Q: How can an antibody grip a helical surface where exposed aromatic rings lie among charged and polar side chains? The target is a DNA-packaging protein from Paenibacillaceae.

Target: MLDELKEYLRLDMDETGEDTFLSSLIIAAKSYIKTATGKEVDELNSLHKLALFMLCTHWYENRNTVIIGQPSKTLEYSLQSIMFQIEWSDTV

Starting Fv: VH: QVQLVQSGAEVKKPGSSVKVSCKASGYTFDNNDIHWVRQAPGQGLEWIGVIHPFLGLTAYNQKFKGRATITADKSTSTAYMELSSLRSEDTAVYYCARTPPVGGPDLRYFDVWGQGTLVTVSS VL: QIQLTQSPSSLSASVGDRVTITCSASSSISYLYWYQQKPGKAPKAWIYKTSNLVSGVPSRFSGSGSGTDYTLTISSLQPEDFATYYCQQHDDSTVTFGGGTKVEIK

A model of the two together, with the target as the first chain:
Amino acid sequence: MLDELKEYLRLDMDETGEDTFLSSLIIAAKSYIKTATGKEVDELNSLHKLALFMLCTHWYENRNTVIIGQPSKTLEYSLQSIMFQIEWSDTV
Amino acid sequence: QVQLVQSGAEVKKPGSSVKVSCKASGYTFDNNDIHWVRQAPGQGLEWIGVIHPFLGLTAYNQKFKGRATITADKSTSTAYMELSSLRSEDTAVYYCARTPPVGGPDLRYFDVWGQGTLVTVSS
Amino acid sequence: QIQLTQSPSSLSASVGDRVTITCSASSSISYLYWYQQKPGKAPKAWIYKTSNLVSGVPSRFSGSGSGTDYTLTISSLQPEDFATYYCQQHDDSTVTFGGGTKVEIK
């Protein structure tokens, strides 16, 4: 998961200076998705992983203006769409 | 201050359709999903479906798929539920209800309910 | 779809009695929600995420449980607690409610 997030963020795979921070974002994103959608993140599900990476990216790129793990009015509608699909996938 | 106000009671014949409105006030309409839940006389609660009010995305209880249509008008902060091919067992009070803000890490419960709309289906 | 079974379907109890209502899920769930409904009124959110009281709910109410078995408890029944109580889940891609428990005061 960590290496995939670094790839998504286009970070150097050999640079480990932020690994602890990125790992904490992954943990926070899994918790956030579980409470928002009712679904555990399945690391084999590409839609779940995309939501996780988008949420981590949001916190990573905006770490001076958003509170990690908390509701944010600035979540993009594209992420809201994906979260809705995760929540309701078997009924759409 | 936060309110969901529904349209008035309706009497319908079998085979017709009904459209119930739910006007939101006291909050930003786009922030909360709107659900529809019904209750037949003397019976329990039954979930019909949900809409994301800005994106227009919907999901339905499979029992109602093909008969129920949920829509939203962002300009009037109003959600609608239309039920077609009405039968006598569709006689119920129809509620709209919201959940806490979309995209939040919290709470998938119905925190605000409309007052209900009685729909009576009789020949 | 996850089914919720409430027990009992109705009960009568005296003011001051301890009342326990159960809600059993057909498969394991993470969170359960409770609603109070009085005759002729819309349901009200009562307990969220299994054990958290909605603001304004009296402290005599409590919720507990995990897995498939959940309870709502009223420690000392009051006349205003006359109502029907519903449990609700959303752990799958549907919303389901229990059949309700009607609480009557003797």
């Amino acid at each position: 998961m960590l290496d995939e997030l670094k790839e998504y963020l286009r970070l150097d795979m050999d640079e480990t200076g932020e690994d602890t921070f990125l790992s904490s974002l992954i943990i926070a994103a899994k918790s956030y998705i579980k409470t928002a959608t009712g679904k555990e993140v399945d690391e084999l599900n590409s839609l779940h992983k995309l939501a996780l990476f988008m949420l981590c990216t949001h916190w990573y790129e905006n770490r001076n203006t958003v509170i990690i793990g908390q509701p944010s009015k600035t979540l993009e509608y594209s992420l809201q769409s994906i979260m809705f699909q995760i929540e309701w996938s078997d009924t759409v | 201050q936060v309110q969901l106000v529904q349209s008035g009671a309706e009497v319908k014949k079998p085979g017709s359709s009904v459209k119930v409105s739910c006007k939101a006030s006291g909050y930003t309409f786009d922030n909360n999903d709107i659900h529809w839940v019904r209750q037949a006389p003397g019976q329990g609660l039954e979930w019909i479906g949900v809409i994301h009010p800005f994106l227009g995305l919907t999901a339905y209880n499979q029992k109602f798929k093909g008969r129920a249509t949920i829509t939203a008008d962002k300009s009037t902060s109003t959600a609608y539920m239309e039920l077609s091919s009405l039968r006598s067992e569709d006689t119920a009070v129809y509620y709209c209800a919201r959940t806490p803000p979309v995209g939040g890490p919290d709470l998938r419960y119905f925190d605000v309910w409309g007052q209900g709309t009685l729909v009576t289906v009789s020949s | 779809q996850i089914q919720l079974t409430q027990s009992p379907s109705s009960l009568s109890a005296s003011v001051g009695d301890r009342v326990t209502i159960t809600c059993s899920a057909s498969s394991s769930i993470s969170y359960l929600y409770w609603y109070q409904q009085k005759p002729g009124k819309a349901p009200k959110a009562w307990i969220y995420k299994t054990s958290n009281l909605v603001s304004g709910v009296p402290s005599r109410f409590s919720g507990s449980g995990s897995g498939t078995d959940y309870t709502l408890t009223i420690s000392s029944l009051q006349p205003e607690d006359f109502a029907t109580y519903y449990c609700q889940q959303h752990d799958d891609s549907t919303v389901t409610f229990g059949g309700g428990t009607k609480v009557e005061i003797k």

A: It must cover the rings while satisfying their polar neighbours. Every structure and effect here comes from comparing computed models, not from measurement. Binder residues are marked HC (heavy chain) or LC (light chain) and numbered sequentially along each; unmarked residues are the target's.

Q: HC Phe54 touches Tyr77, HC Leu57 touches Ser81 and Phe84, and LC Ser93 hydrogen-bonds to Lys39 and Asp90. Tell me if combining HC Phe54Tyr, HC Leu57Phe and LC Ser93Arg compromises binding.

A: Yes, predicted binding is compromised. No reliable pose emerges, so contacts cannot explain why.

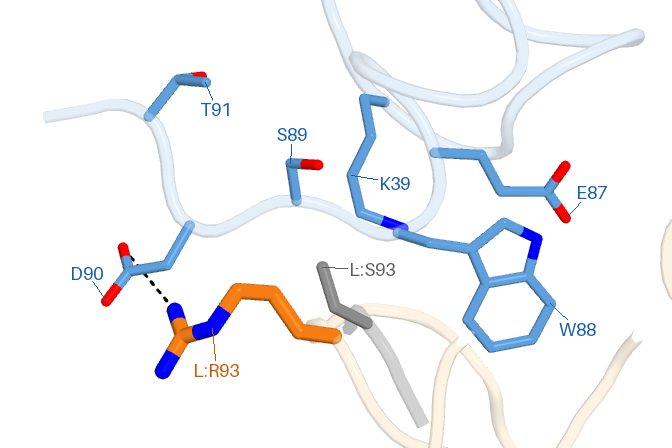
LC Ser93Arg near Lys39, Trp88 and Asp90, with the old side chain gray, the new orange and target residues blue. These views use one predicted model apiece and draw its polar contacts as dashes; the text goes by what most predictions agree on, which may be fewer bonds.

Q: HC Pro105, in CDR-H3, grazes Thr35 and Pro71. How does HC Pro105Gln alter recognition?

A: Predicted recognition is unchanged. Glutamine only brushes Thr35 and Ala36, apparently trading one marginal contact for another.

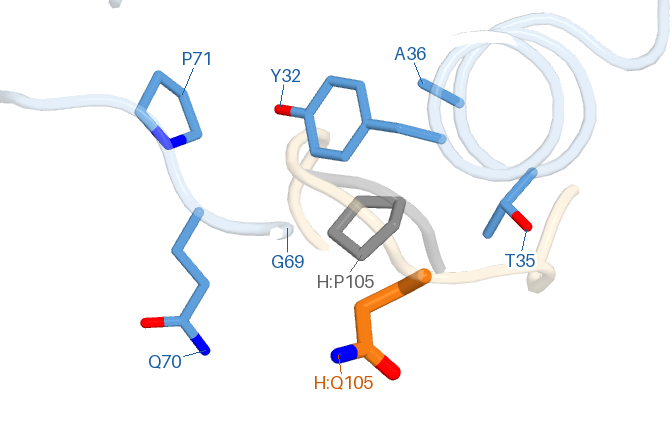
HC Pro105Gln near Thr35, Ala36 and Pro71.

Q: LC Val95 rests against Trp88. Is it true that LC Val95Ile would leave binding unaffected?

A: Yes, essentially unaffected in the model. Isoleucine also meets Trp88, suggesting either branched hydrophobe serves.

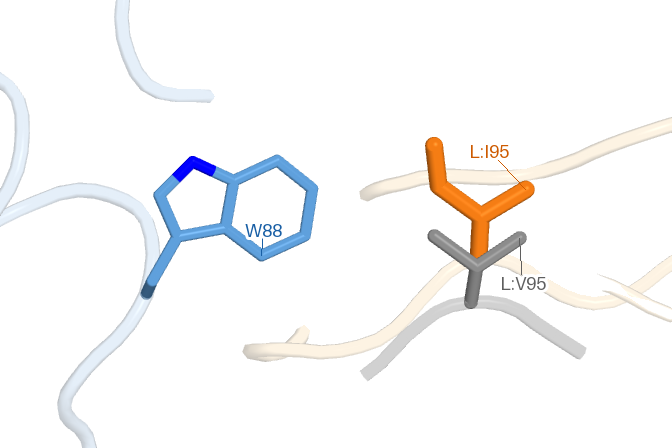
LC Val95Ile beside Trp88.

Q: HC Phe54 touches Tyr77, the HC Gly103 backbone bonds to Tyr32, and LC His90 contacts Glu87 and Trp88. Do HC Phe54Gly, HC Gly103Tyr and LC His90Asn together strengthen, weaken or preserve binding?

A: They preserve it, by this prediction. The tyrosine keeps the backbone bond and reaches Gln80, while HC Arg108 pairs with Glu87, perhaps offsetting contacts lost at the other two positions. The start remains the running best.

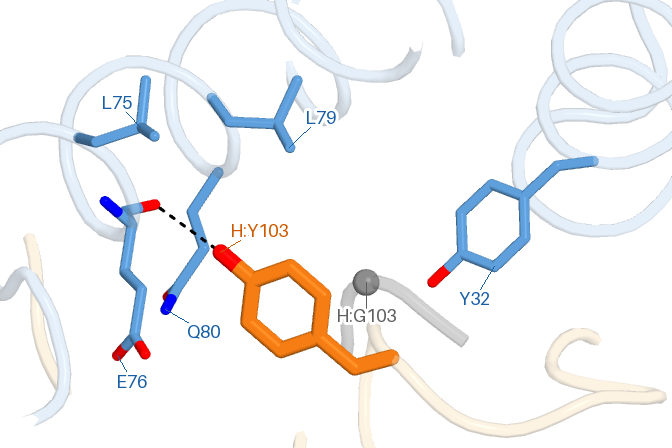
HC Gly103Tyr near Tyr32 and Gln80.

Q: HC Gly103 bonds to Tyr32, HC Gly104 grazes Pro71, and LC Ser93 bonds to Lys39 and Asp90. Tell me if HC Gly103Tyr, HC Gly104Ser and LC Ser93Gly compromise binding.

A: They don't; they strengthen predicted binding, giving a new running best. The tyrosine lies against Lys73, Leu75 and Gln80, while the serine and glycine make little contact. HC Asn31 gains a hydrogen bond to Tyr77, and HC Pro105 settles against Thr35. Broader packing may be responsible, but no single mutation can take credit.

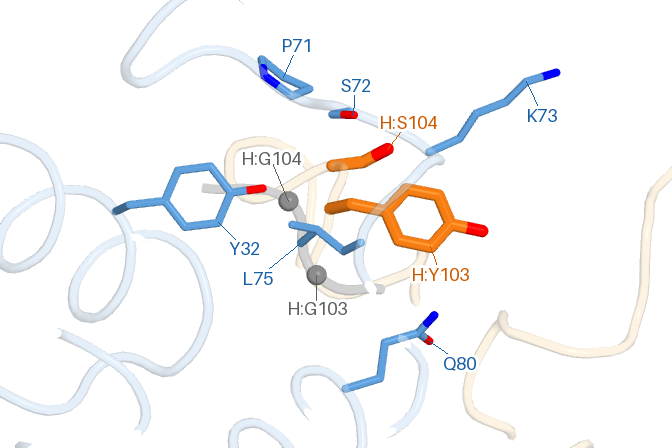
HC Gly103Tyr and HC Gly104Ser near Pro71, Lys73, Leu75 and Gln80.

Q: HC Pro105 now sits against Tyr32, Thr35, Ala36 and Pro71. How does HC Pro105Leu alter recognition?

A: Predicted recognition worsens. Leucine keeps most of those partners but misses Ala36, and HC Asn31 releases Tyr77. Proline's rigidity may position the loop.

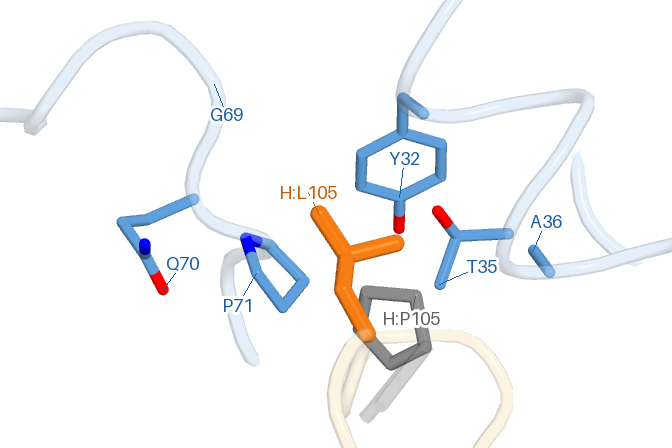
HC Pro105Leu near Tyr32, Thr35 and Pro71.

Q: HC Val102 touches Gln80 and Met83. Would HC Val102Gly leave binding unaffected?

A: No, predicted binding would drop sharply. Glycine holds no steady contact, the pose shifts, and HC Asn31 and HC Leu55 leave Tyr77. Valine probably provides a hydrophobic anchor.

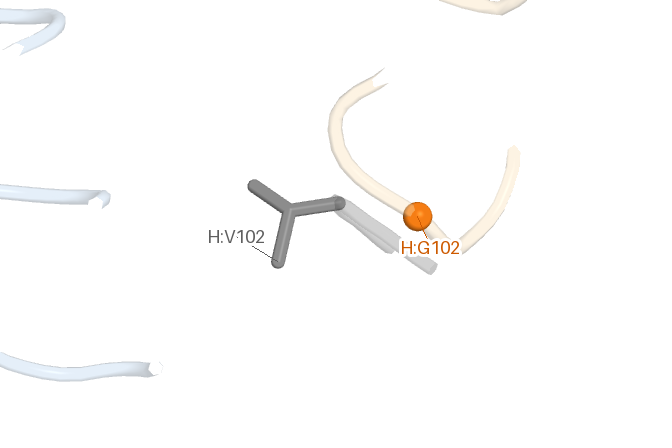
HC Val102Gly, with the old binder laid onto the new pose.

Q: HC Arg108 bonds to the Ala36 backbone and forms a salt bridge with Glu87. What is your best estimate for HC Arg108His?

A: It weakens predicted binding. Histidine finds the backbones of Thr35 and Gly38 but, being shorter and mostly neutral, probably cannot replace the charge pair.

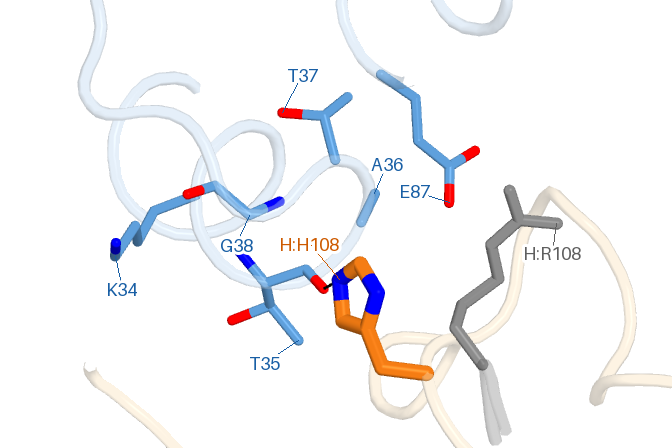
HC Arg108His near Thr35, Gly38 and Glu87.

Q: HC Phe54 meets Tyr77, HC Val102 meets Met83, and HC Pro105 meets Tyr32. Tell me if HC Phe54Asn, HC Val102Gly and HC Pro105Gly compromise binding.

A: Yes, modelled binding suffers. All three replacements merely skim the target. Lost packing is a plausible cause, despite new contacts from HC Tyr103.

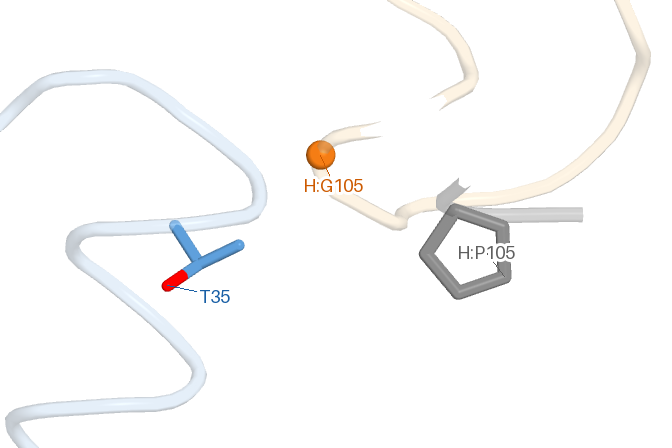
HC Pro105Gly near Thr35, with the old binder laid onto the new pose.

Q: HC Tyr103 covers Lys73, Leu75 and Gln80, with HC Phe54 and HC Pro105 placed as before. How do HC Phe54Lys, HC Tyr103Gly and HC Pro105Ile alter recognition?

A: It worsens in the model. Lysine still meets Tyr77 and glycine regains the Tyr32 bond, but isoleucine hardly reaches Thr35. Thinner CDR-H3 packing may explain this step.

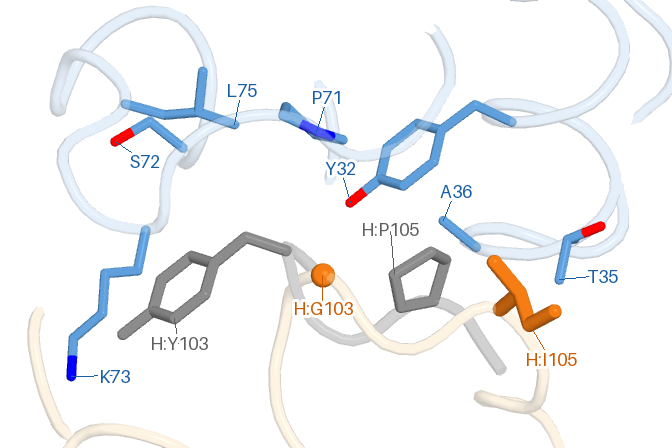
HC Tyr103Gly and HC Pro105Ile near Tyr32, Thr35 and Leu75.

Q: LC Asp91, in CDR-L3, only brushes Gly38 and Lys39. Is it true that LC Asp91Glu would leave binding unaffected?

A: No, predicted binding would rise, making this the running best. Glutamate forms a salt bridge with Lys34 and rests on Gly38, so it probably fits this edge better than aspartate.

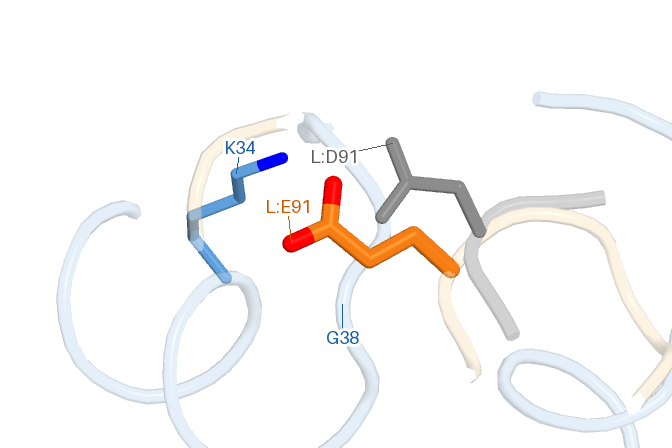
LC Asp91Glu near Lys34 and Gly38.

Q: LC Thr94 grazes Trp88. Does LC Thr94Lys strengthen, weaken or preserve binding?

A: It preserves it, by this prediction, and is not kept. Lysine pairs with Asp90, but HC Tyr103 loses Gln80, possibly cancelling any gain.

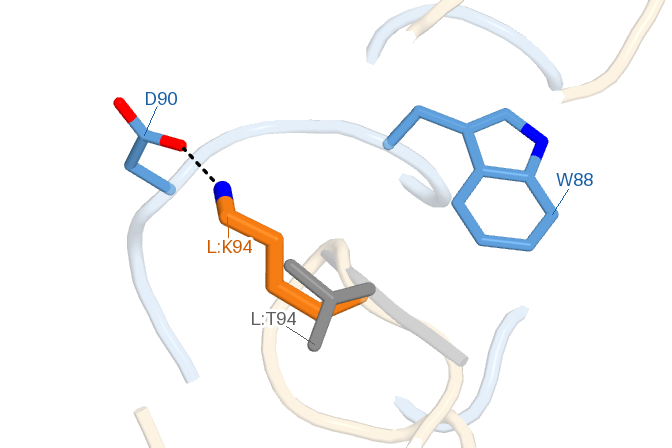
LC Thr94Lys near Trp88 and Asp90.

Q: HC Leu55 touches Tyr77, Gln80 and Ser81, HC Ala59 touches Trp88, and HC Arg108 holds Ala36 and Glu87. Tell me if HC Leu55Tyr, HC Ala59Val and HC Arg108Tyr compromise binding.

A: Yes, severely, in the prediction. The binder cannot be placed with confidence, so crowding and lost charge pairing are only guesses.

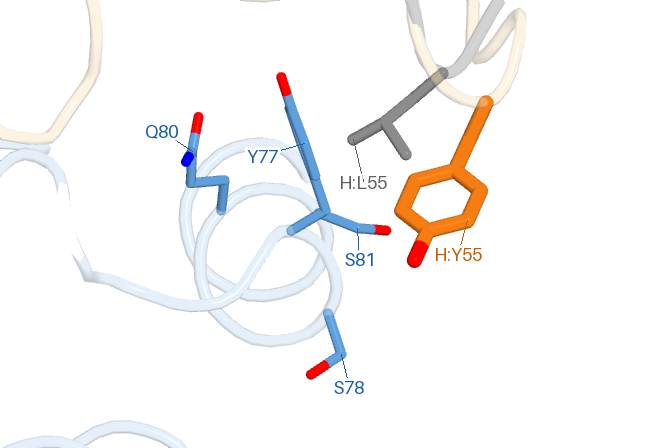
HC Leu55Tyr near Tyr77, Gln80 and Ser81.

Q: HC Leu57, in CDR-H2, lies against Ser81 and Phe84. How does HC Leu57Glu alter recognition?

A: Predicted recognition improves, and this becomes the running best. Glutamate retains both contacts and hydrogen-bonds to Ser81. Its nonpolar stem and polar tip seem to suit a ring beside a hydroxyl.

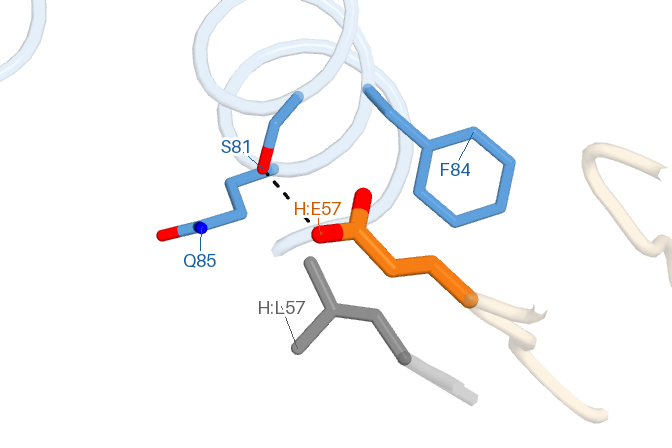
HC Leu57Glu near Ser81, Phe84 and Gln85.

Q: HC Asp106 scarcely meets Thr35. Would HC Asp106Pro leave binding unaffected?

A: No, predicted binding would fall steeply. Proline contacts Thr35 and Ala36, but HC Asn31 and HC Leu55 lose Tyr77. A second consecutive proline may distort the loop.

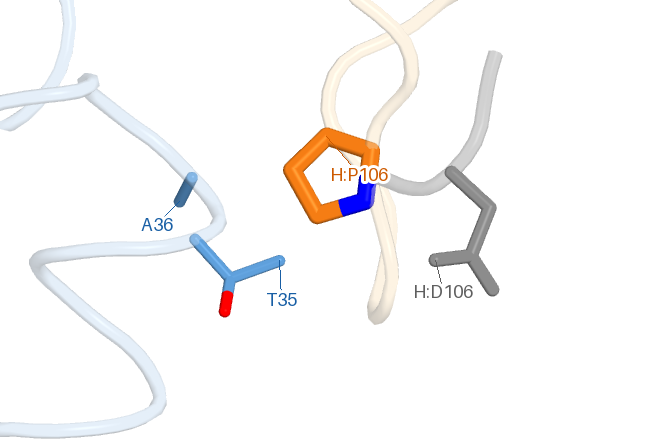
HC Asp106Pro near Thr35 and Ala36, with the old binder laid onto the new pose.

Q: HC Pro105 rests on Tyr32, Thr35 and Ala36. What is your best estimate for HC Pro105Arg?

A: It greatly weakens predicted binding. Arginine finds no lasting contact. Glutamine's earlier tolerance suggests that proline matters once it is seated against this patch.

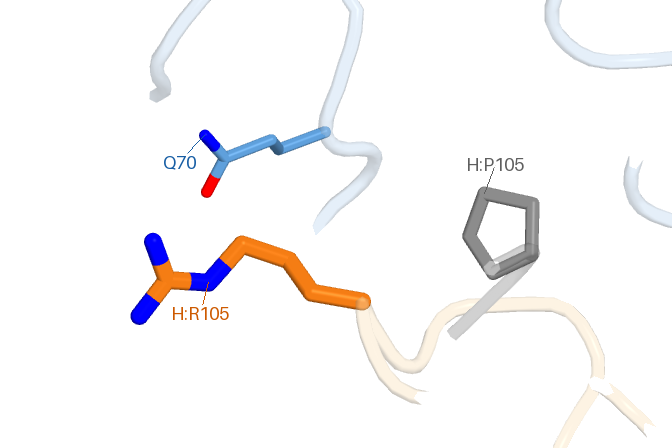
HC Pro105Arg near Gln70, with the old binder laid onto the new pose.

Q: HC Val50 touches Phe84 and Trp88, HC Glu57 bonds to Ser81, and LC Gly93 skims Trp88 and its neighbours. Tell me if HC Val50Asn, HC Glu57Leu and LC Gly93Val compromise binding.

A: Yes, predicted binding is badly compromised, with no trustworthy pose. This step undoes an earlier gain and puts a polar group beside two rings; either might contribute.

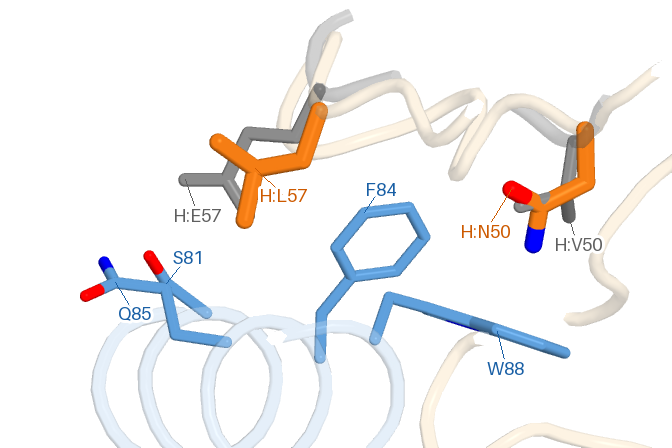
HC Glu57Leu and HC Val50Asn near Ser81, Phe84 and Trp88, with the variant laid onto the earlier pose.

Q: LC Glu91 pairs with Lys34 and touches Gly38. How does LC Glu91Thr alter recognition?

A: Predicted recognition is about unchanged, so glutamate stays. Threonine touches Val92 and bonds through its backbone to Lys39, while LC His90 bonds to Glu87. Other contacts can apparently replace the salt bridge.

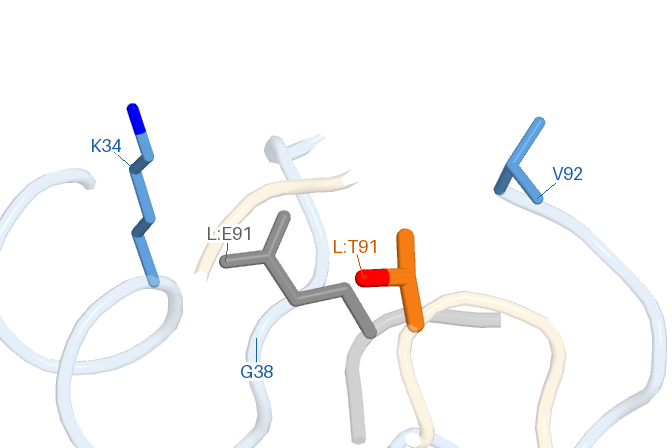
LC Glu91Thr near Lys34, Gly38 and Val92.

Q: Which design is best overall?

A: The one carrying HC Leu57Glu, HC Gly103Tyr, HC Gly104Ser, LC Asp91Glu and LC Ser93Gly. Its predicted binding is far better than the start's, with a confidently modelled interface.

Final Fv: VH: QVQLVQSGAEVKKPGSSVKVSCKASGYTFDNNDIHWVRQAPGQGLEWIGVIHPFLGETAYNQKFKGRATITADKSTSTAYMELSSLRSEDTAVYYCARTPPVYSPDLRYFDVWGQGTLVTVSS VL: QIQLTQSPSSLSASVGDRVTITCSASSSISYLYWYQQKPGKAPKAWIYKTSNLVSGVPSRFSGSGSGTDYTLTISSLQPEDFATYYCQQHEDGTVTFGGGTKVEIK

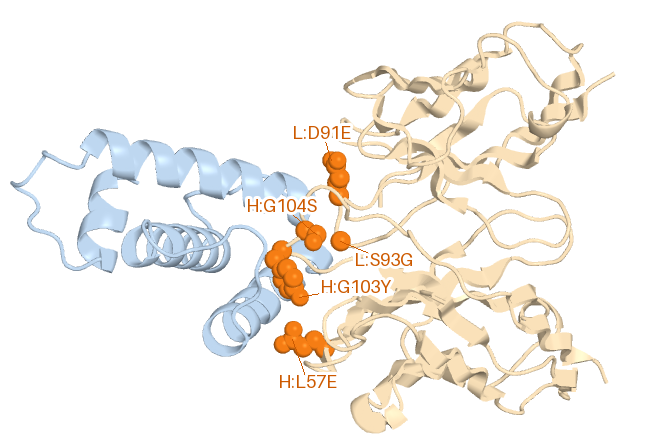
The final complex, target pale blue and binder pale orange, with changed side chains as orange spheres.

Q: What does this target want from a binder?

A: The predictions favor covering its aromatic rings: HC His35, HC Trp47, HC Val50, HC Ala59 and valine or isoleucine at LC 95 around Trp88, and HC Asn31, HC Phe54 and HC Leu55 at Tyr77. In CDR-H3 they favor compact packing from HC Val102 and HC Pro105, alongside HC Tyr103, whose own contribution is never isolated.

Among polar partners, they favor HC Arg108 for Glu87, HC Glu57 for Ser81, and glutamate or threonine at LC 91. They disfavor stripping the HC Val102 side chain, replacing the seated HC Pro105 or putting proline at HC 106. Several weaker designs gain a contact locally while losing others at Tyr77, so judge each new contact against the whole interface.